Shaping a minibinder for a DUF4952 protein

A loop cysteine, with a second cysteine right beside it, marks the site on the target, a DUF4952 domain-containing protein from Janthinobacterium. All structures and effects described here come from computer predictions, and none has been confirmed by experiment.

Target sequence, possibly one domain of the protein: MQVSKLTTLLPWLFLLGAGGAQGAGLACGDFLSQLGKKPAYLVYQGCQQNRERQDQPFEARYAVDGKHAQQAEAYLRRTYGLPKLKRYCCAWDSTPHSWRDRRTGYGYVLLMATGETLVRRRDAWPQIERFTVQVDGYAQDP

Starting minibinder, 63 residues: GGDAERAARRAQLLEDLEQAIDRYAEVVENGYSEEQQQKWLKLTRKAYRRLVNHINGLPPDAQ

A model of the two together, with the target as the first chain:
């Protein structure tokens, strides 16, 4: 929990073995499920902190089968403002989209893309085996 | 036939390279992540290699 420095929620619950970070901040995990009702076709793959990047974001990754990719794009556009994917040489890419969650204050960056593909039309996306969605979460105070 | 197909393929490879260059420039100028910068640098180099290989009559991914 990015916790306000005033973490006063149920102190006895924390006394039952809570260890670790003060002011419970953002933890690496399935951000899309934490932020909303994630559709099942956005398959969580894991989360790792990238300590070599500026601000050391948590990088959550998801896979989407191409047959569900237009549904996934529509959900992410409607829910988080993801730009529509375009084809730039060799791959489909949304460009990164950033926002701040108004409830928690955490910053997120969302990207949806393919690897290299010969598919040049959106109606052929079902032929693409895998799209990747990455959500970077930033634990540091903005 | 073959000449038209080669010309069409060359035109597509040129368009791919141009798009990759433009995307890479956007990624650098707008300060996207290092991962994104490296991704588009690699894609740009690959698009260039494929065009050169085509001009030389080689397979697209020849080294």
């Amino acid at each position: 929990m990015q916790v306000s420095k005033l973490t006063t929620l149920l102190p006895w619950l924390f006394l039952l073995g809570a260890g670790g970070a003060q002011g419970a901040g953002l933890a690496c995990g399935d951000f899309l499920s934490q932020l909303g009702k994630k559709p099942a076709y956005l398959v969580y793959q894991g989360c790792q902190q990238n300590r070599e990047r500026q601000d050391q974001p948590f990088e959550a990754r998801y896979a989407v089968d191409g047959k569900h990719a237009q549904q996934a794009e529509a959900y992410l556009r409607r829910t988080y403002g993801l730009p529509k994917l375009k084809r730039y040489c060799c791959a489909w890419d949304s460009t990164p989209h950033s926002w701040r969650d108004r409830r928690t204050g955490y910053g997120y960056v969302l990207l949806m893309a393919t690897g290299e593909t010969l598919v040049r039309r959106r109606d052929a996306w079902p032929q693409i085996e895998r799209f990747t969605v990455q959500v970077d979460g930033y634990a540091q105070d903005p | 036939g073959g000449d038209a197909e080669r010309a069409a393929r060359r035109a597509q490879l040129l368009e791919d390279l141009e798009q990759a260059i433009d995307r890479y420039a956007e990624v650098v100028e707008n300060g996207y992540s290092e991962e994104q910068q490296q991704k588009w640098l690699k894609l740009t180099r690959k698009a260039y290699r494929r065009l050169v290989n085509h001009i030389n009559g080689l397979p697209p991914d020849a080294q």

The binder meets the target with two helices and the loop between them. Each candidate is made from the current lead, initially the starting design, and its substitutions carry forward only if it takes over. Numbered residues belong to the binder unless marked as the target's.

Problem: W40, in the second helix, rests against target Y88 and D93. What does W40F do?

Solution: It is predicted to destabilize the complex. Phenylalanine keeps both neighbors, and K46 and A47 now touch the target's cysteines, but Q19 loses its hydrogen bond to the backbone of target C89. The smaller ring may let the helices settle differently.

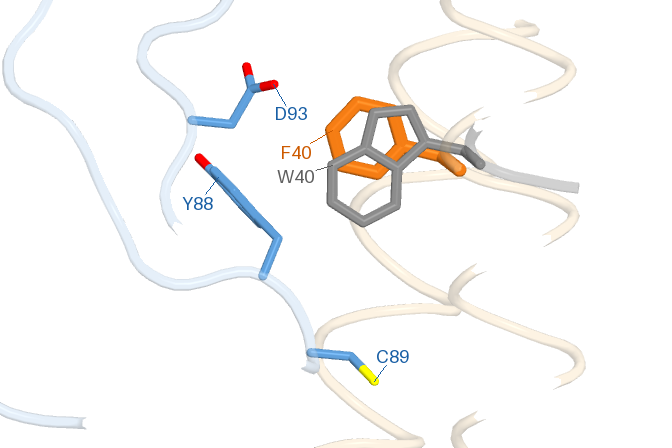
W40F near target Y88, C89 and D93, with the old side chain gray, the new one orange and target residues blue. Throughout, dashed lines are the polar contacts of just the one model drawn; some don't hold up in repeat predictions, and the text doesn't count them.

Problem: What if W40L puts leucine in the tryptophan's place against target Y88 and D93?

Solution: Strong destabilization is predicted, and no reliable arrangement of the complex emerges. Taken with the phenylalanine result, this suggests that the spot needs a broad aromatic surface.

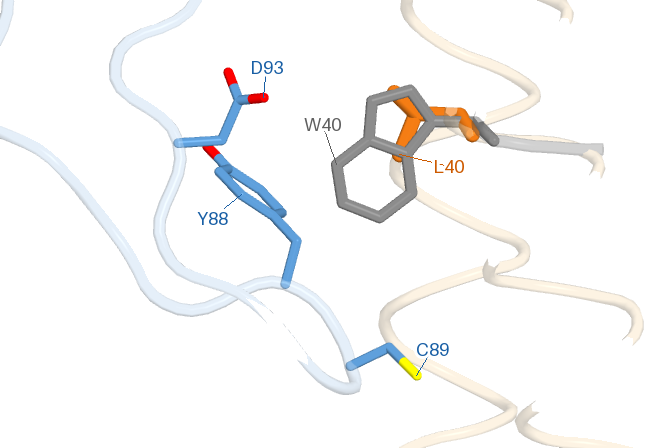
W40L beside target Y88, C89 and D93.

Problem: Loop residue S33 only grazes target R53. How does S33Y fare?

Solution: The substitution is predicted to stabilize the complex, and this candidate becomes the current lead. Tyrosine lies against target R53 and hydrogen-bonds to target Q134, while L43 gains contact with target E116. The ring probably spans a gap that serine cannot.

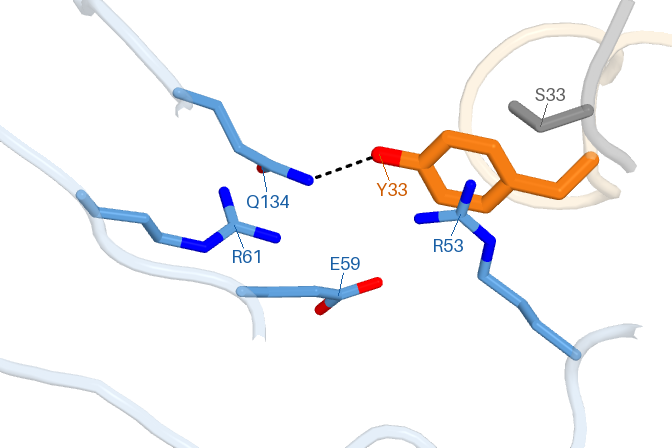
S33Y among target R53, E59, R61 and Q134.

Problem: A4, in the first helix, has no lasting target contact, while Y33 engages target R53 and Q134. What comes of A4D with Y33S?

Solution: Together they are predicted to destabilize the complex. D4 finds no partner, and S33 merely brushes target R53 and E59. Losing the tyrosine is the likely cause, since that reverses the previous gain.

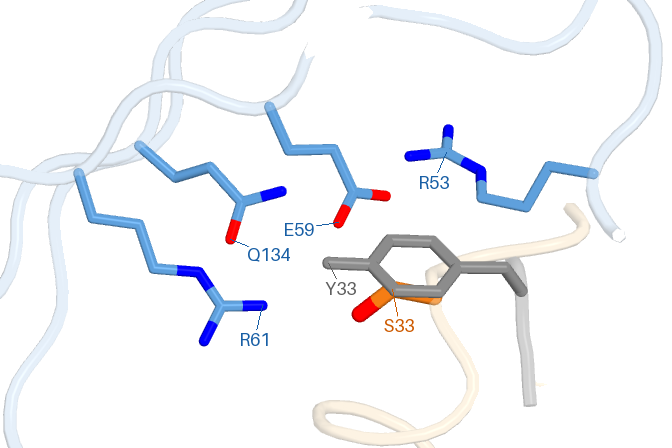
Y33S among target R53, E59, R61 and Q134.

Problem: In the second helix, Q36 skims target L111, and L43 sits against target C90 and E116. What about Q36L with L43P?

Solution: The pair is predicted to destabilize the complex severely, leaving no dependable placement for the binder. Proline lacks the backbone hydrogen that a helix needs and is the natural suspect, though neither substitution is tested alone.

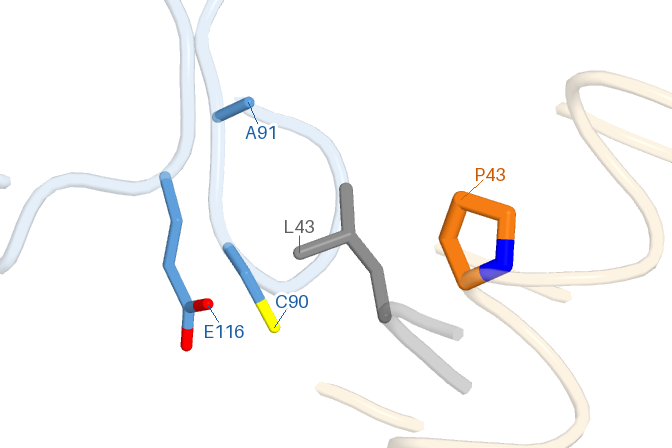
L43P near target C90, A91 and E116.

Problem: R23, in the first helix, leans on target Y88 and forms a salt bridge with target D93. What follows from R23W?

Solution: The prediction is a large destabilization. Tryptophan touches target Y88 and T95, but the salt bridge goes, as does the hydrogen bond from Y33 to target Q134. Added bulk apparently cannot replace a polar link to the aspartate.

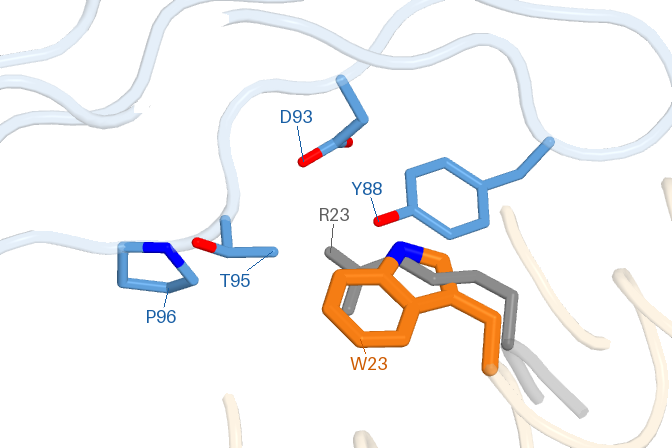
R23W beside target Y88, D93, T95 and P96.

Problem: D16, also in the first helix, touches target C89 and pairs with the positive charge of target R120. How does D16N compare?

Solution: It is predicted to destabilize the complex. Asparagine keeps the cysteine contact without the salt bridge, and Y33 loses its hydrogen bond to target Q134. With shape nearly unchanged, the missing charge is the probable reason.

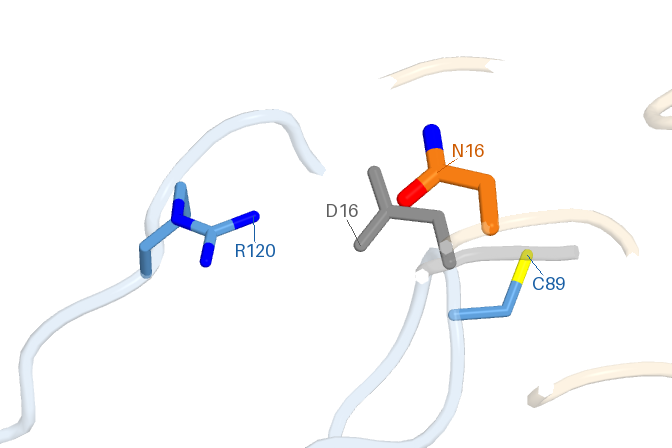
D16N next to target C89 and R120.

Problem: R23 contacts target Y88 and D93, whereas V28, farther along the same helix, has no steady partner on the target. What do R23H and V28R do together?

Solution: They are predicted to stabilize the complex, and both enter the current lead. H23 nestles against the same pair and hydrogen-bonds to target D93. Loop residue Y32 now also hydrogen-bonds to that aspartate, lying against it and target L111. Compact histidine may make room for Y32, but a contribution from R28 cannot be excluded, even though it makes no lasting contact.

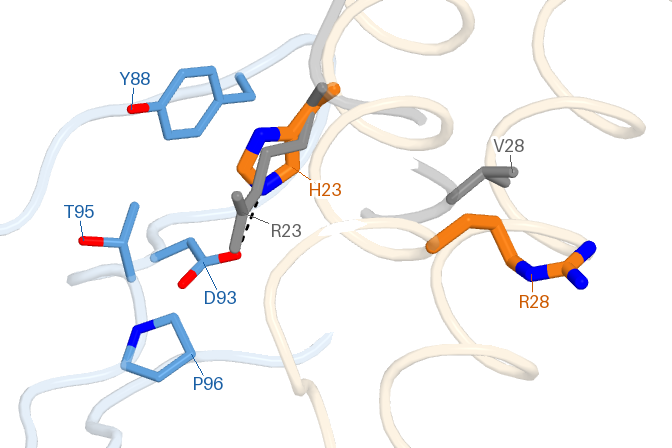
R23H and V28R, with target Y88, D93, T95 and P96.

Problem: In the current lead, K39 of the second helix hydrogen-bonds to the backbone of target T114. What is the effect of K39R?

Solution: This candidate is predicted to destabilize the complex greatly. Arginine keeps that bond and adds a salt bridge to target D93, but Y32 stops resting on target D93 and L111, and E35 comes close to the like charge of target E59. The larger side chain may crowd Y32 out.

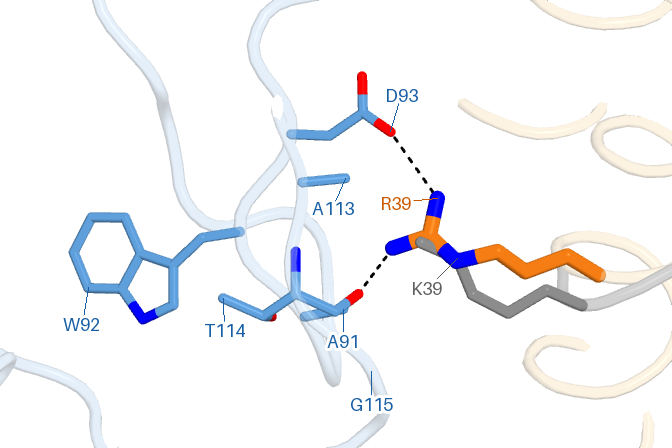
K39R near target A91, D93, A113 and T114.

Problem: A4 still makes no regular contact with the target. What does A4D do alone?

Solution: Predicted stability is essentially unchanged, so alanine stays. D4 has no steady partner either, which supports blaming Y33S for the earlier pair's result.

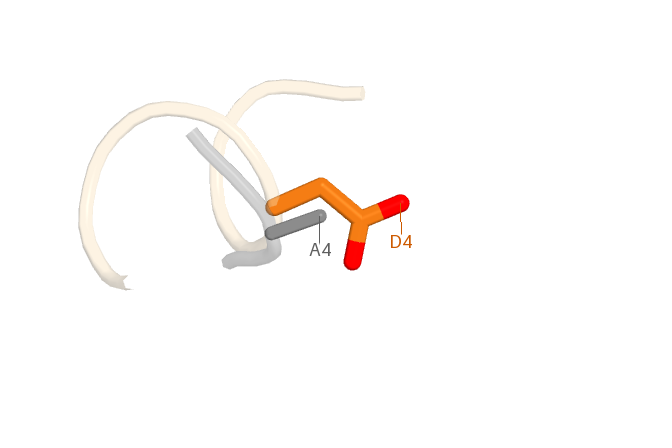
A4D, with no target residue close enough to draw.

Problem: E35, in the second helix, forms a salt bridge with target R61. How does E35Y turn out?

Solution: Destabilization of the complex is predicted. Tyrosine reaches target L111 and Q134 but gives up the salt bridge, and H23 and Y32 lose their hydrogen bonds to target D93. The new packing seems not to repay those polar losses.

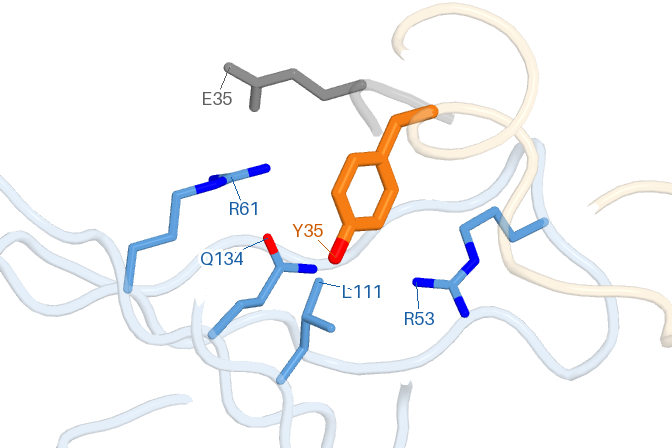
E35Y among target R53, R61, L111 and Q134.

Problem: Loop residue N30 lightly brushes target P96. What happens with N30L?

Solution: The complex is predicted to be about as stable as before, and the substitution is not kept. Leucine makes fuller contact with the proline, but that apparently adds little.

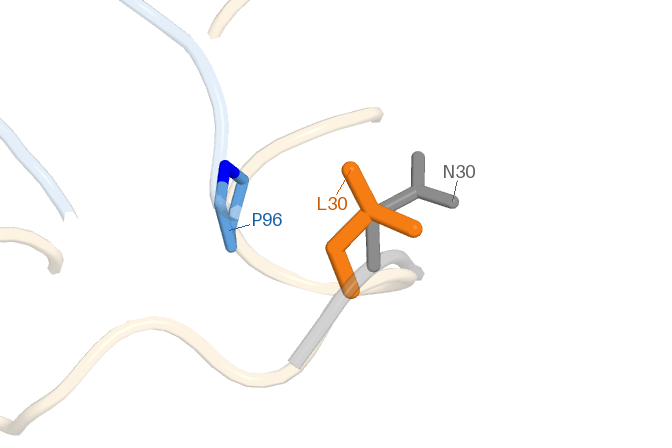
N30L beside target P96.

Problem: E35 pairs with target R61. What if E35D puts aspartate there?

Solution: The swap is predicted to destabilize the complex. The salt bridge survives, so the contacts do not explain the loss. Perhaps the shorter side chain reaches the arginine with poorer geometry.

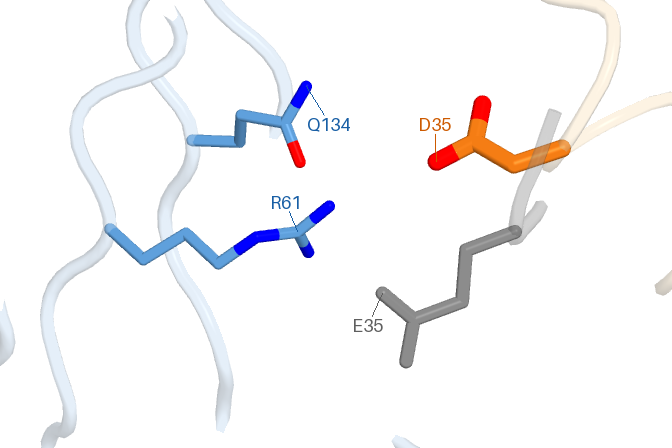
E35D near target R61 and Q134.

Problem: H23 touches target Y88 and hydrogen-bonds to target D93, while N30 grazes target P96. How do H23R and N30A fare together?

Solution: They are predicted to destabilize the complex sharply. R23 regains its salt bridge, A30 has no steady contact, and Y32 loses its hold on target D93 and L111. As with K39R, an arginine at the aspartate seems to displace Y32, although N30A may share the blame.

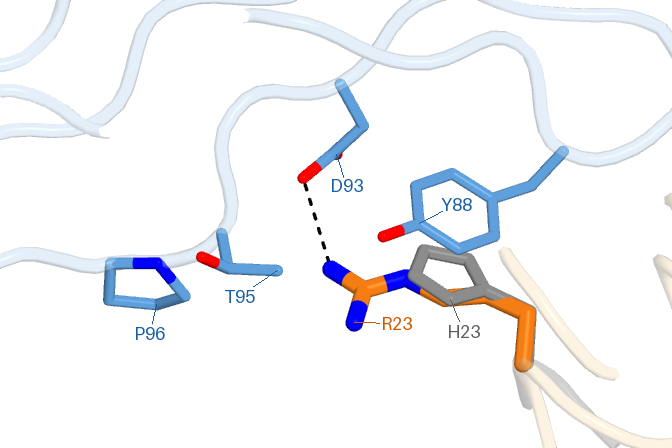
H23R beside target Y88, D93, T95 and P96.

Problem: Q36 now lies against target L111. What does Q36A bring?

Solution: It is predicted to stabilize the complex and joins the current lead. Alanine scarcely reaches the leucine and no new contact appears, so the contacts leave the gain unexplained. Alanine may favor the helix or relieve crowding.

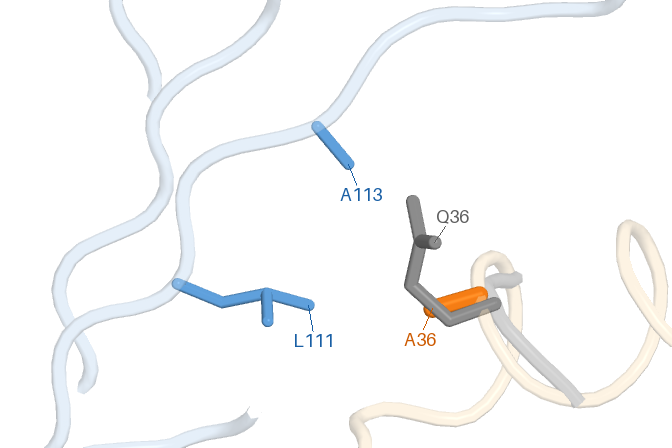
Q36A near target L111 and A113.

Problem: With A36 in place, E35 still pairs with target R61. What does E35D do in this setting?

Solution: Here it is predicted to destabilize the complex strongly. The salt bridge again persists, so the contacts offer no cause, but both results suggest that glutamate's length matters.

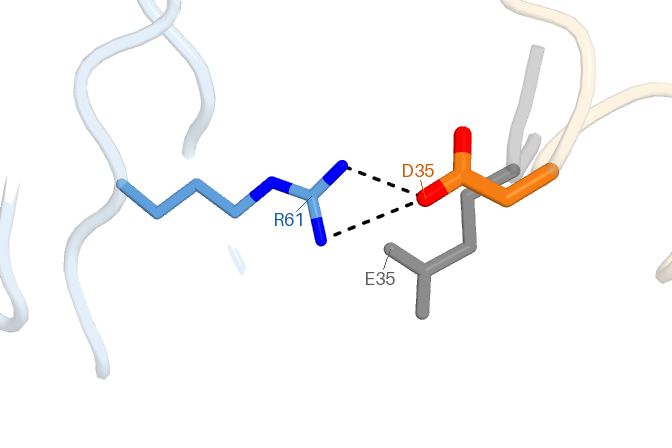
E35D next to target R61.

Problem: D16 sits against target C89 and forms a salt bridge with target R120. What about D16V?

Solution: Valine is predicted to destabilize the complex. It only skims target C89 and C90 and cannot pair with the arginine. As with asparagine, removing the charge is the likely cost.

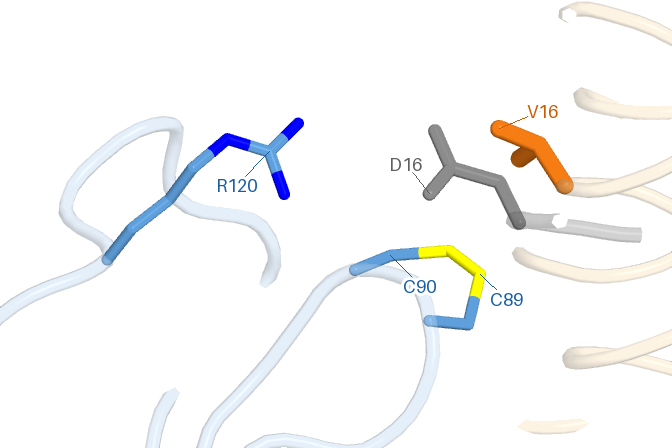
D16V near target C89, C90 and R120.

Problem: A20, in the first helix, rests on target C89. What results from A20F?

Solution: Severe destabilization is predicted, with no trustworthy binding geometry to inspect. A phenyl ring probably cannot fit where the helix passes so close to the target's cysteine loop.

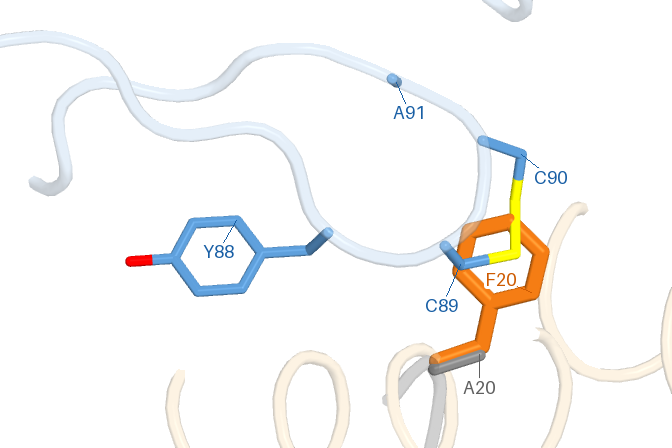
A20F laid onto the earlier design's pose, with target Y88, C89, C90 and A91.

The best design carries R23H, V28R, S33Y and Q36A. Its interface is modelled with confidence, and its complex is predicted to be far more stable than the starting one.

Final sequence: GGDAERAARRAQLLEDLEQAIDHYAEVRENGYYEEAQQKWLKLTRKAYRRLVNHINGLPPDAQ

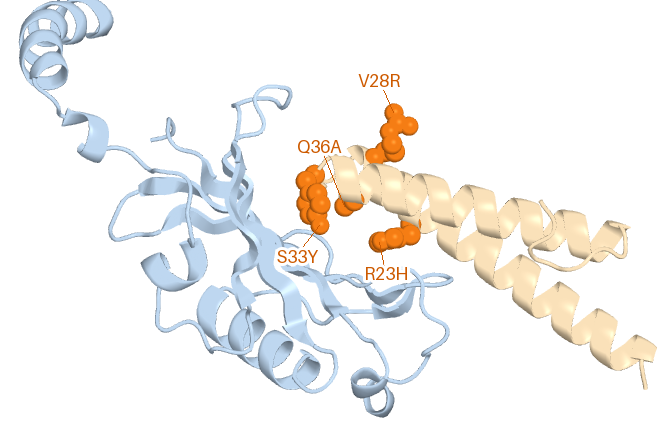
The whole final complex, with the target pale blue, the binder pale orange and side chains that differ from the start as orange spheres.

For this target, the predictions favor a cluster of rings that can also form hydrogen bonds. H23, Y32 and W40 all bond to target D93, with H23 and W40 covering target Y88. Beside them, Y33 ends up against target L111 and Q134, and alanine is preferred to glutamine at binder position 36. Along the cysteine loop, a small A20 and a backbone-bonding Q19 meet target C89, while the nonpolar L43 meets target C90.

Around this center, the favored design matches charges: D16 with target R120, the longer acid E35 with target R61, and K46 and R50, never varied here, with target E116. K39 holds the backbone of target T114.

On the binder, the predictions argue against shrinking W40, putting bulk at position 20, neutralizing D16 or E35, and shortening E35. They also disfavor tryptophan at position 23, arginines that may compete with Y32 for target D93 and, probably, proline within the second helix.